The target is a response regulator from Pseudomonadota, possibly just one domain of it.

Target sequence: MNATSSPRQDRIVVVDDDARIRDLLRRYLTQEGFDVLLAEDAKALARLQTRETIDLIVLDLMLPGKDGLSICR

Starting nanobody, numbered sequentially like the target: DVQLVESGGGLVQPGGSLRLSCAASGRTSSIVAMGWFRQAPGKEREFVVAIVGRRILIDAVSLEGRFTISRDNAKNTVYLQINSLRPEDTAVYYCASASSFRSILRRRPEDMDYWGQGTLVTVSS

Folding the sequences together gives this model.
């Protein structure tokens, strides 16, 4: 038996201060095969970076609801 | 077709900064994301940073936040600010565009739709 090489999913932190947009992005990115963490602001992101191995940061700089929904289309 | 043209490369000292530009023209309405890759001598092209639409930034944590992308809404132009330059940052920097969020999130060069010609950044030792 030599089946030990399952690659780890990329781990993404979504940074957005709107919980609805964070959840929308979490669902989309999980569907795409990513391991997703959430942060509401930069302080929460910094805490995650000290405790977790993170590959990508997806940062939403502004929160019009339309733009978040357009991303998911 | 989409055309991407990079500019702003050059020779810089370690610890310095540089700002690259990428101007998009042609059928730009198909562009979902624009981003930057780089290729050091003898290495594979690797992802640096991207912007999706006008506001979503995708940043590779391994680059320690030294690379910042921004977009000029009026000009279909993205910029790459490179700070605290190190000799290992020496590479040809390429602009790329993608027509889907999935393509840019996967960060694979073969999934990008269009590429610029590249602009050389050399960090002297």
């Amino acid at each position: 038996m030599n089946a030990t090489s399952s690659p780890r999913q990329d781990r993404i932190v979504v940074v957005d201060d709107d919980a609805r947009i964070r959840d929308l992005l979490r669902r989309y990115l999980t569907q795409e095969g990513f391991d997703v963490l959430l942060a509401e602001d930069a302080k929460a992101l910094a805490r995650l970076q000290t405790r977790e191995t993170i590959d990508l940061i997806v940062l939403d700089l502004m929160l019009p609801g339309k733009d978040g929904l357009s991303i998911c289309r | 077709d989409v055309q991407l043209v990079e500019s702003g490369g050059g020779l810089v000292q370690p610890g310095g900064s540089l700002r690259l530009s990428c101007a998009a023209s042609g059928r730009t309405s198909s562009i979902v994301a624009m981003g930057w890759f780089r290729q050091a001598p003898g290495k594979e092209r690797e992802f640096v940073v991207a912007i999706v639409g006008r506001r979503i930034l995708i940043d590779a944590v391994s680059l320690e936040g030294r690379f910042t992308i921004s977009r000029d809404n009026a000009k279909n132009t993205v910029y790459l600010q490179i700070n605290s330059l190190r000799p290992e940052d020496t590479a040809v920097y390429y602009c790329a565009s993608a027509s889907s969020f999935r393509s840019i999130l996967r960060r694979r060069p073969e999934d990008m739709d269009y590429w610029g010609q590249g602009t050389l950044v050399t960090v002297s030792s």

All structures and binding effects here are predictions, not measurements, and may be mistaken.

## Round 1

Q: Binder Leu57 lies against target Leu59 and Leu61, with a backbone hydrogen bond to Leu59, while binder Arg107 forms a salt bridge with target Asp10 and touches Leu56. What does L57I+R107M do?

A: It is predicted to bind worse, so the starting design remains the current lead. No reliable pose emerges. Methionine cannot form the salt bridge, but either change could be responsible.

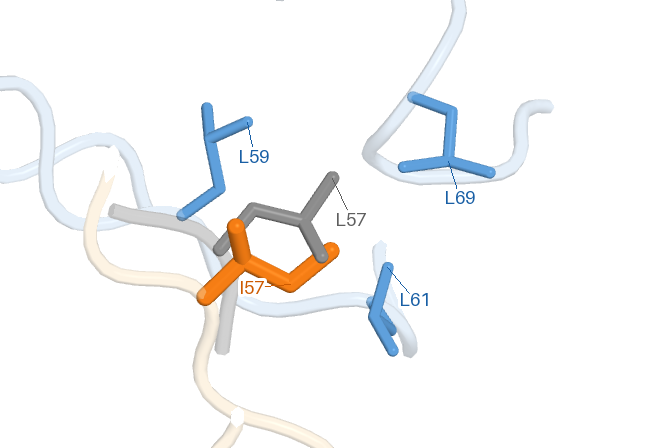
L57I near target Leu59, Leu61 and Leu69, with the old side chain gray, the new one orange and target residues blue. Throughout, dashed lines are the polar contacts of just the one model drawn; the text counts only contacts that most of the models share.

## Round 2

Q: Binder Phe101 touches target Tyr28 and Ile71, and binder Arg102 and Arg107 pair with target Glu32 and Asp10. How does F101I+R102M+R107T fare?

A: Predicted affinity is lower, and the changes are dropped. The pose is uncertain, though removing an aromatic ring and both positive charges plausibly weakens CDR3's hold.

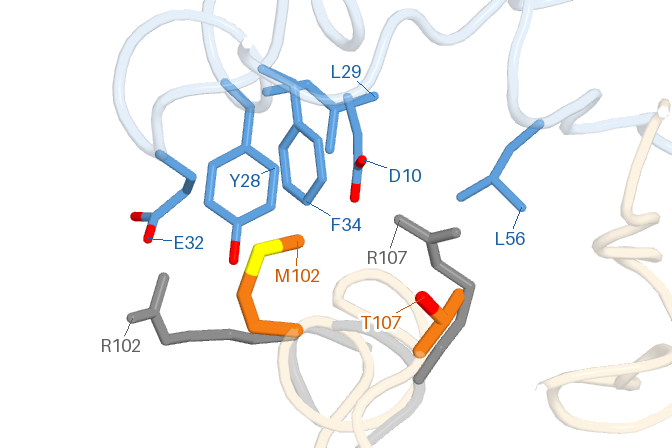
R102M+R107T near target Asp10, Glu32 and Leu56.

## Round 3

Q: Binder Arg55 bonds backbone to backbone with target Leu61 and touches Met62 and Pro64; binder Leu105 rests against target Leu29 and Phe34. What follows from R55N+L105K?

A: A large predicted loss, so neither is kept. There is no dependable pose, but lysine may be a poor partner for that hydrophobic patch.

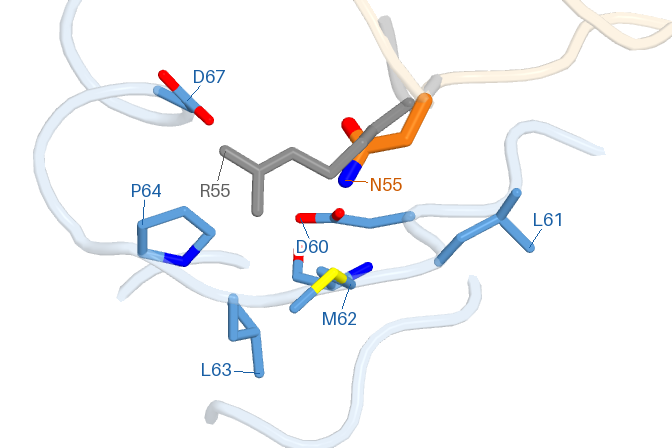
R55N, overlaid on the earlier pose, near target Leu61, Met62 and Pro64.

## Round 4

Q: Binder Arg55 and Asp59 make backbone hydrogen bonds to target Leu61 and Ile57, respectively. What about R55K+D59E?

A: Predicted affinity is about the same, and the current lead stays. Both bonds survive; Lys55 keeps target Met62 but loses Pro64, and binder Phe47 reaches target Leu56. Preserving the charges and backbone bonds probably explains the tie.

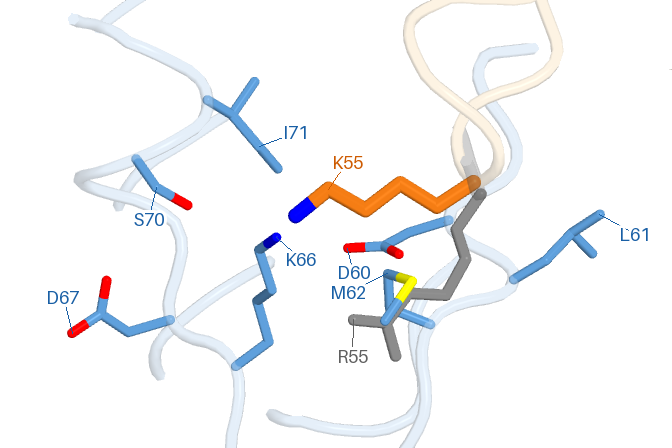
R55K near target Asp60, Leu61 and Met62.

## Round 5

Q: Binder Arg102, Leu105 and Arg107 meet target Glu32, the Leu29/Phe34 patch and Asp10, respectively. How does R102K+L105V+R107E compare?

A: It is inferior by the score and is set aside. No pose can be trusted, but Glu107 might repel target Asp10, and valine has less reach than leucine.

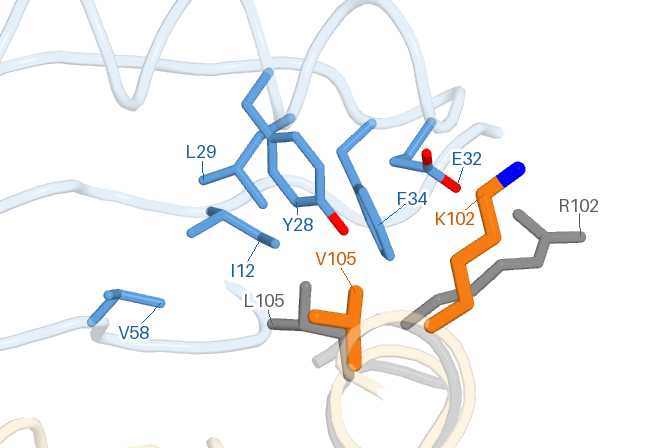
L105V+R102K, overlaid on the earlier pose, near target Leu29, Glu32 and Phe34.

## Round 6

Q: Binder Phe101 sits against target Tyr28 and Ile71. What happens when F101Y adds a hydroxyl?

A: It is expected to be a much stronger binder and becomes the current lead. Tyr101 only grazes target Tyr28, and the pose shifts. Binder Arg54 takes over the backbone bond to target Leu61, while binder Arg55 leaves Met62 for Val58 and a salt bridge with Asp16. Binder Leu57 loses its bond to target Leu59. The gain probably reflects this CDR2 rearrangement.

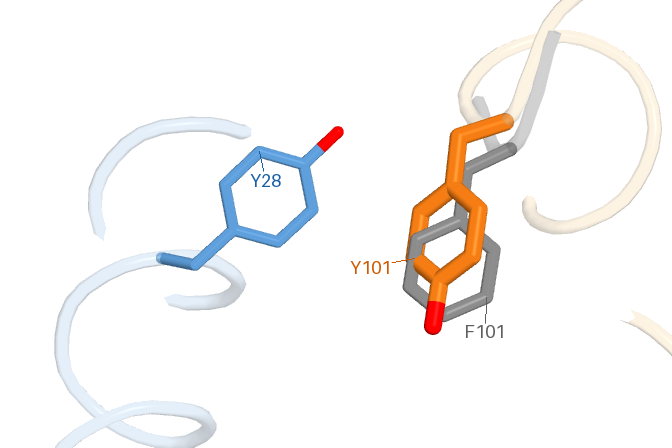
F101Y near target Tyr28, with the old binder overlaid on the new pose.

## Round 7

Q: Binder Ala98, in CDR3, has no lasting target contact. Does A98G matter?

A: Predicted affinity falls, so alanine stays. Glycine makes no lasting contact either, yet the pose moves, perhaps through altered loop flexibility.

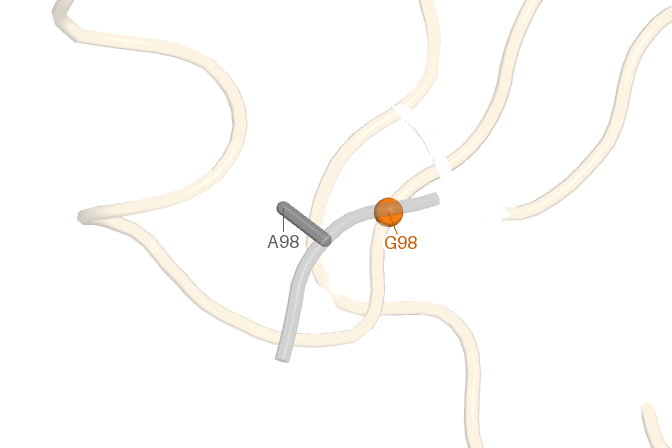
A98G, with no target residue close enough to draw.

## Round 8

Q: Binder Arg55 now pairs with target Asp16 and Asp60 and touches Val58. Binder Leu57 meets target Leu56 and Val58, and binder Ile104 has no steady partner. What does R55Y+L57F+I104L bring?

A: A predicted gain, and all three enter the current lead. Tyr55 hydrogen-bonds to target Asp16 and contacts Leu25, Val58, Leu59 and Asp60. Phe57 keeps leucine's partners, while Leu104 still has none. Binder Ile58 also reaches target Ile57, and binder Arg106 reaches target Phe34. Tyrosine seems suited to this partly hydrophobic, partly acidic site, though its contribution is not isolated.

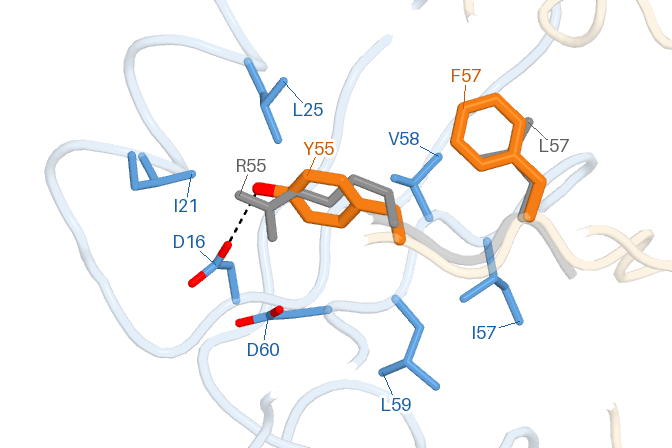
R55Y+L57F near target Asp16, Leu25, Val58 and Asp60.

## Round 9

Q: Binder Leu105 covers target Leu29 and Phe34. How does L105M do?

A: It is predicted to bind worse and is dropped. Methionine keeps both partners and adds target Tyr28 and Glu32, so the contacts do not explain the loss.

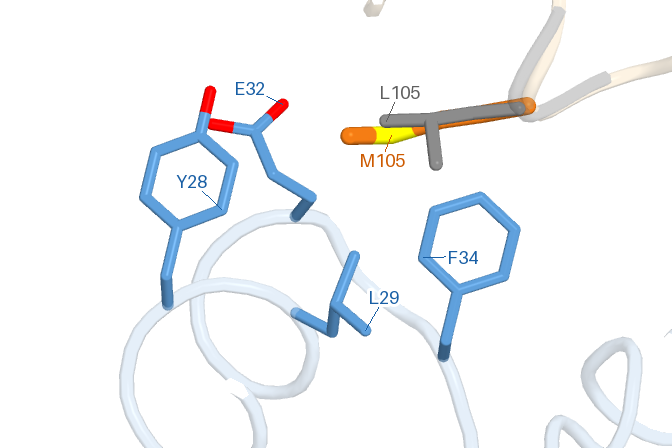
L105M among target Tyr28, Leu29, Glu32 and Phe34.

## Round 10

Q: Binder Ile58 lies against target Ile57 and Leu59, bonding to the backbone of Ile57. What is the effect of I58K?

A: It is expected to be a weaker binder, so isoleucine stays. Lysine keeps its Ile57 contacts but loses Leu59, while binder Leu105 picks up target Glu32. A charged side chain probably suits this hydrophobic strand poorly.

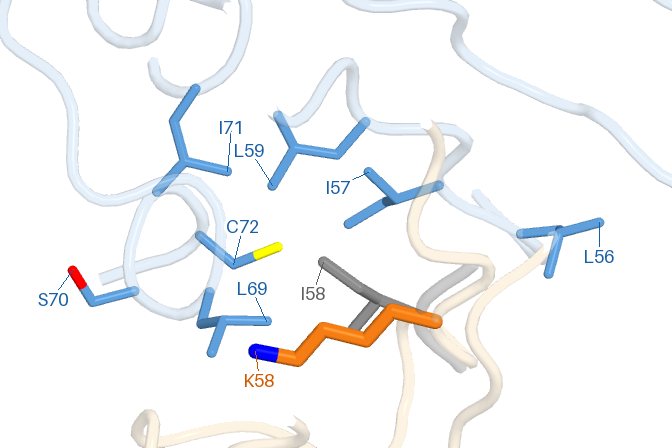
I58K near target Ile57, Leu59 and Cys72.

## Round 11

Q: Next to binder Ile58 and its grip on target Ile57 and Leu59, binder Asp59 just brushes target Asp55 and Leu56. What about I58Q+D59F?

A: Predicted affinity is far lower, and both are discarded. Gln58 retains only the backbone bond, and Phe59 merely grazes target Asp55. Lost hydrophobic packing is again a likely cause, though D59F may contribute.

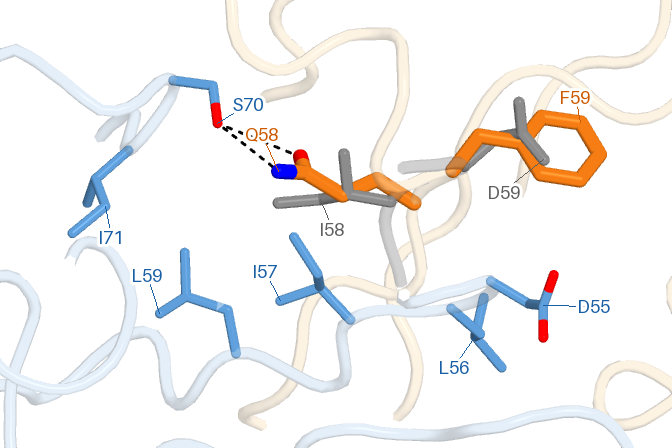
I58Q+D59F near target Asp55, Ile57 and Leu59.

## Round 12

Q: Binder Tyr55 bonds to target Asp16, binder Phe57 touches target Leu56 and Val58, and binder Leu105 meets target Leu29 and Phe34. How does Y55R+F57H+L105F fare?

A: It is far inferior by the score and is not kept. Its placement is unresolved; more polar CDR2 residues or crowding at binder position 105 could be responsible.

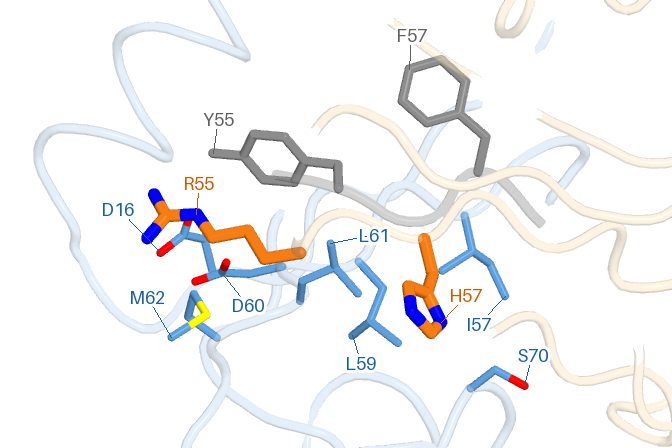
Y55R+F57H, overlaid on the earlier pose, near target Asp16, Ile57 and Leu59.

## Round 13

Q: Binder Ile51 skims target Leu61, and binder Tyr55 bonds to target Asp16. Binder Arg106 bonds to target Glu32's backbone and touches Phe34. What does I51F+Y55F+R106V do?

A: The predicted loss is large, leaving the current lead unchanged. Phe51 settles against target Leu61, but Phe55 keeps its packing without the Asp16 bond, and Val106 loses its partners. Binder Arg102's salt bridge to target Glu32 also goes, as does binder Phe57's contact with target Leu56. New packing here and elsewhere apparently cannot offset these losses.

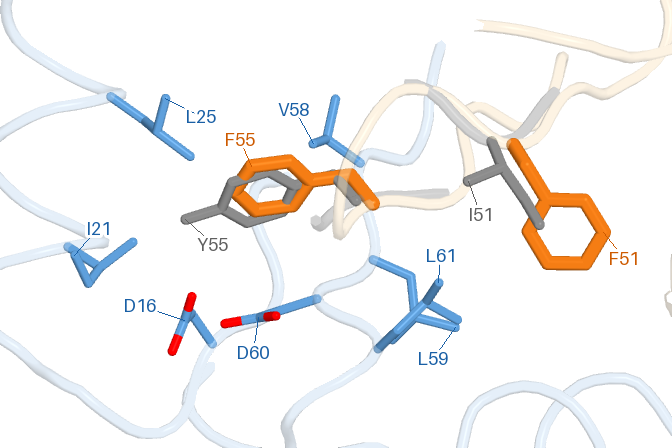
Y55F+I51F near target Asp16, Leu25 and Leu61.

## Round 14

Q: Binder Ile56 contacts target Leu59 and Leu61, with a backbone bond to Leu59. How does I56T compare?

A: It is predicted to bind worse and is rejected. Threonine keeps the bond but loses the packing against both leucines, probably because it is smaller and more polar.

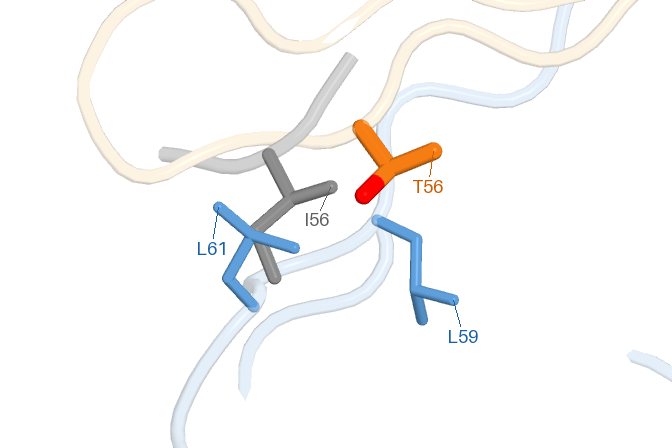
I56T beside target Leu59 and Leu61.

## Round 15

Q: Neither binder Ala98 nor binder Tyr101 holds a steady target contact. What comes of A98G+Y101F?

A: Predicted affinity is higher, and this becomes the current lead. Phe101 rests against target Tyr28, while Gly98 has no steady partner. The ring contact may help, but neither change is isolated here. Both reverse earlier verdicts, suggesting that their effects depend on the surrounding sequence.

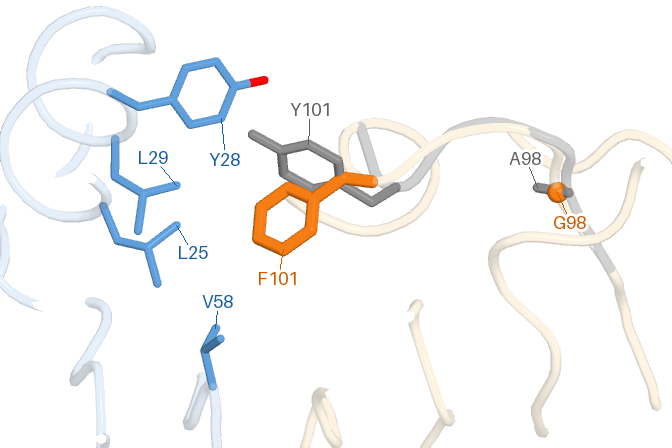
Y101F+A98G near target Leu25, Tyr28 and Leu29.

## Round 16

Q: Binder Ser99, Arg108 and Asp111 lack lasting target contacts. What does S99N+R108S+D111N do?

A: It is about level by the score, so the current lead stays. The replacements also lack steady partners, which may explain the tie. Binder Arg54 gains a salt bridge to target Asp16, while binder Ile58 loses target Cys72.

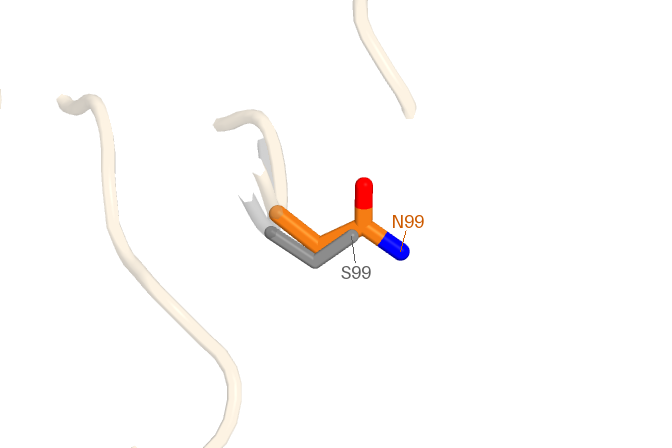
S99N, with no target residue close enough to draw.

## What the predictions favor

The best design is Round 15's, with a confidently modelled interface and far higher predicted affinity than the start. It carries R55Y+L57F+A98G+I104L, with Phe101 restored.

Final sequence: DVQLVESGGGLVQPGGSLRLSCAASGRTSSIVAMGWFRQAPGKEREFVVAIVGRYIFIDAVSLEGRFTISRDNAKNTVYLQINSLRPEDTAVYYCASGSSFRSLLRRRPEDMDYWGQGTLVTVSS

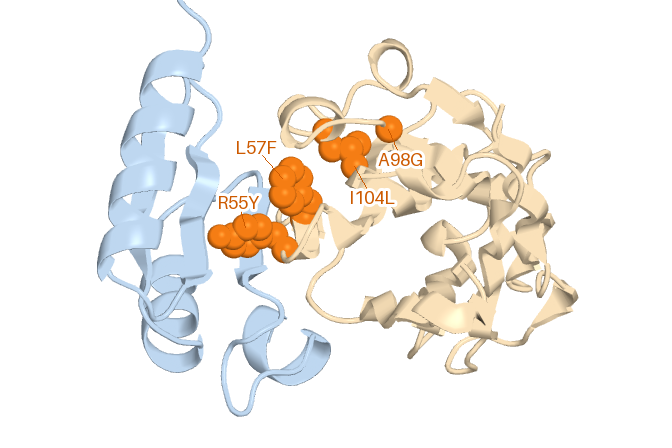
The final complex, with the target pale blue, the binder pale orange and side chains differing from the start as orange spheres.

The predictions favor a binder that runs along the target's strand, with binder Arg54, Ile56, Ile58 and Ala60 bonding to the backbones of target Leu61, Leu59, Ile57 and Asp55, respectively. Side chains matter too: hydrophobic residues suit binder positions 56 to 58, and tyrosine at 55 offers both packing and a hydrogen bond to target Asp16.

In CDR3, they favor Phe101 against target Tyr28 and Leu105 against target Leu29 and Phe34. Arginines at binder positions 102, 106 and 107 serve target Glu32, its backbone and Asp10, though none was tested alone.

They disfavor polar or charged replacements at binder positions 56 and 58, methionine at 105, and combinations that strip away the hydrogen bonds and salt bridges around the hydrophobic contacts.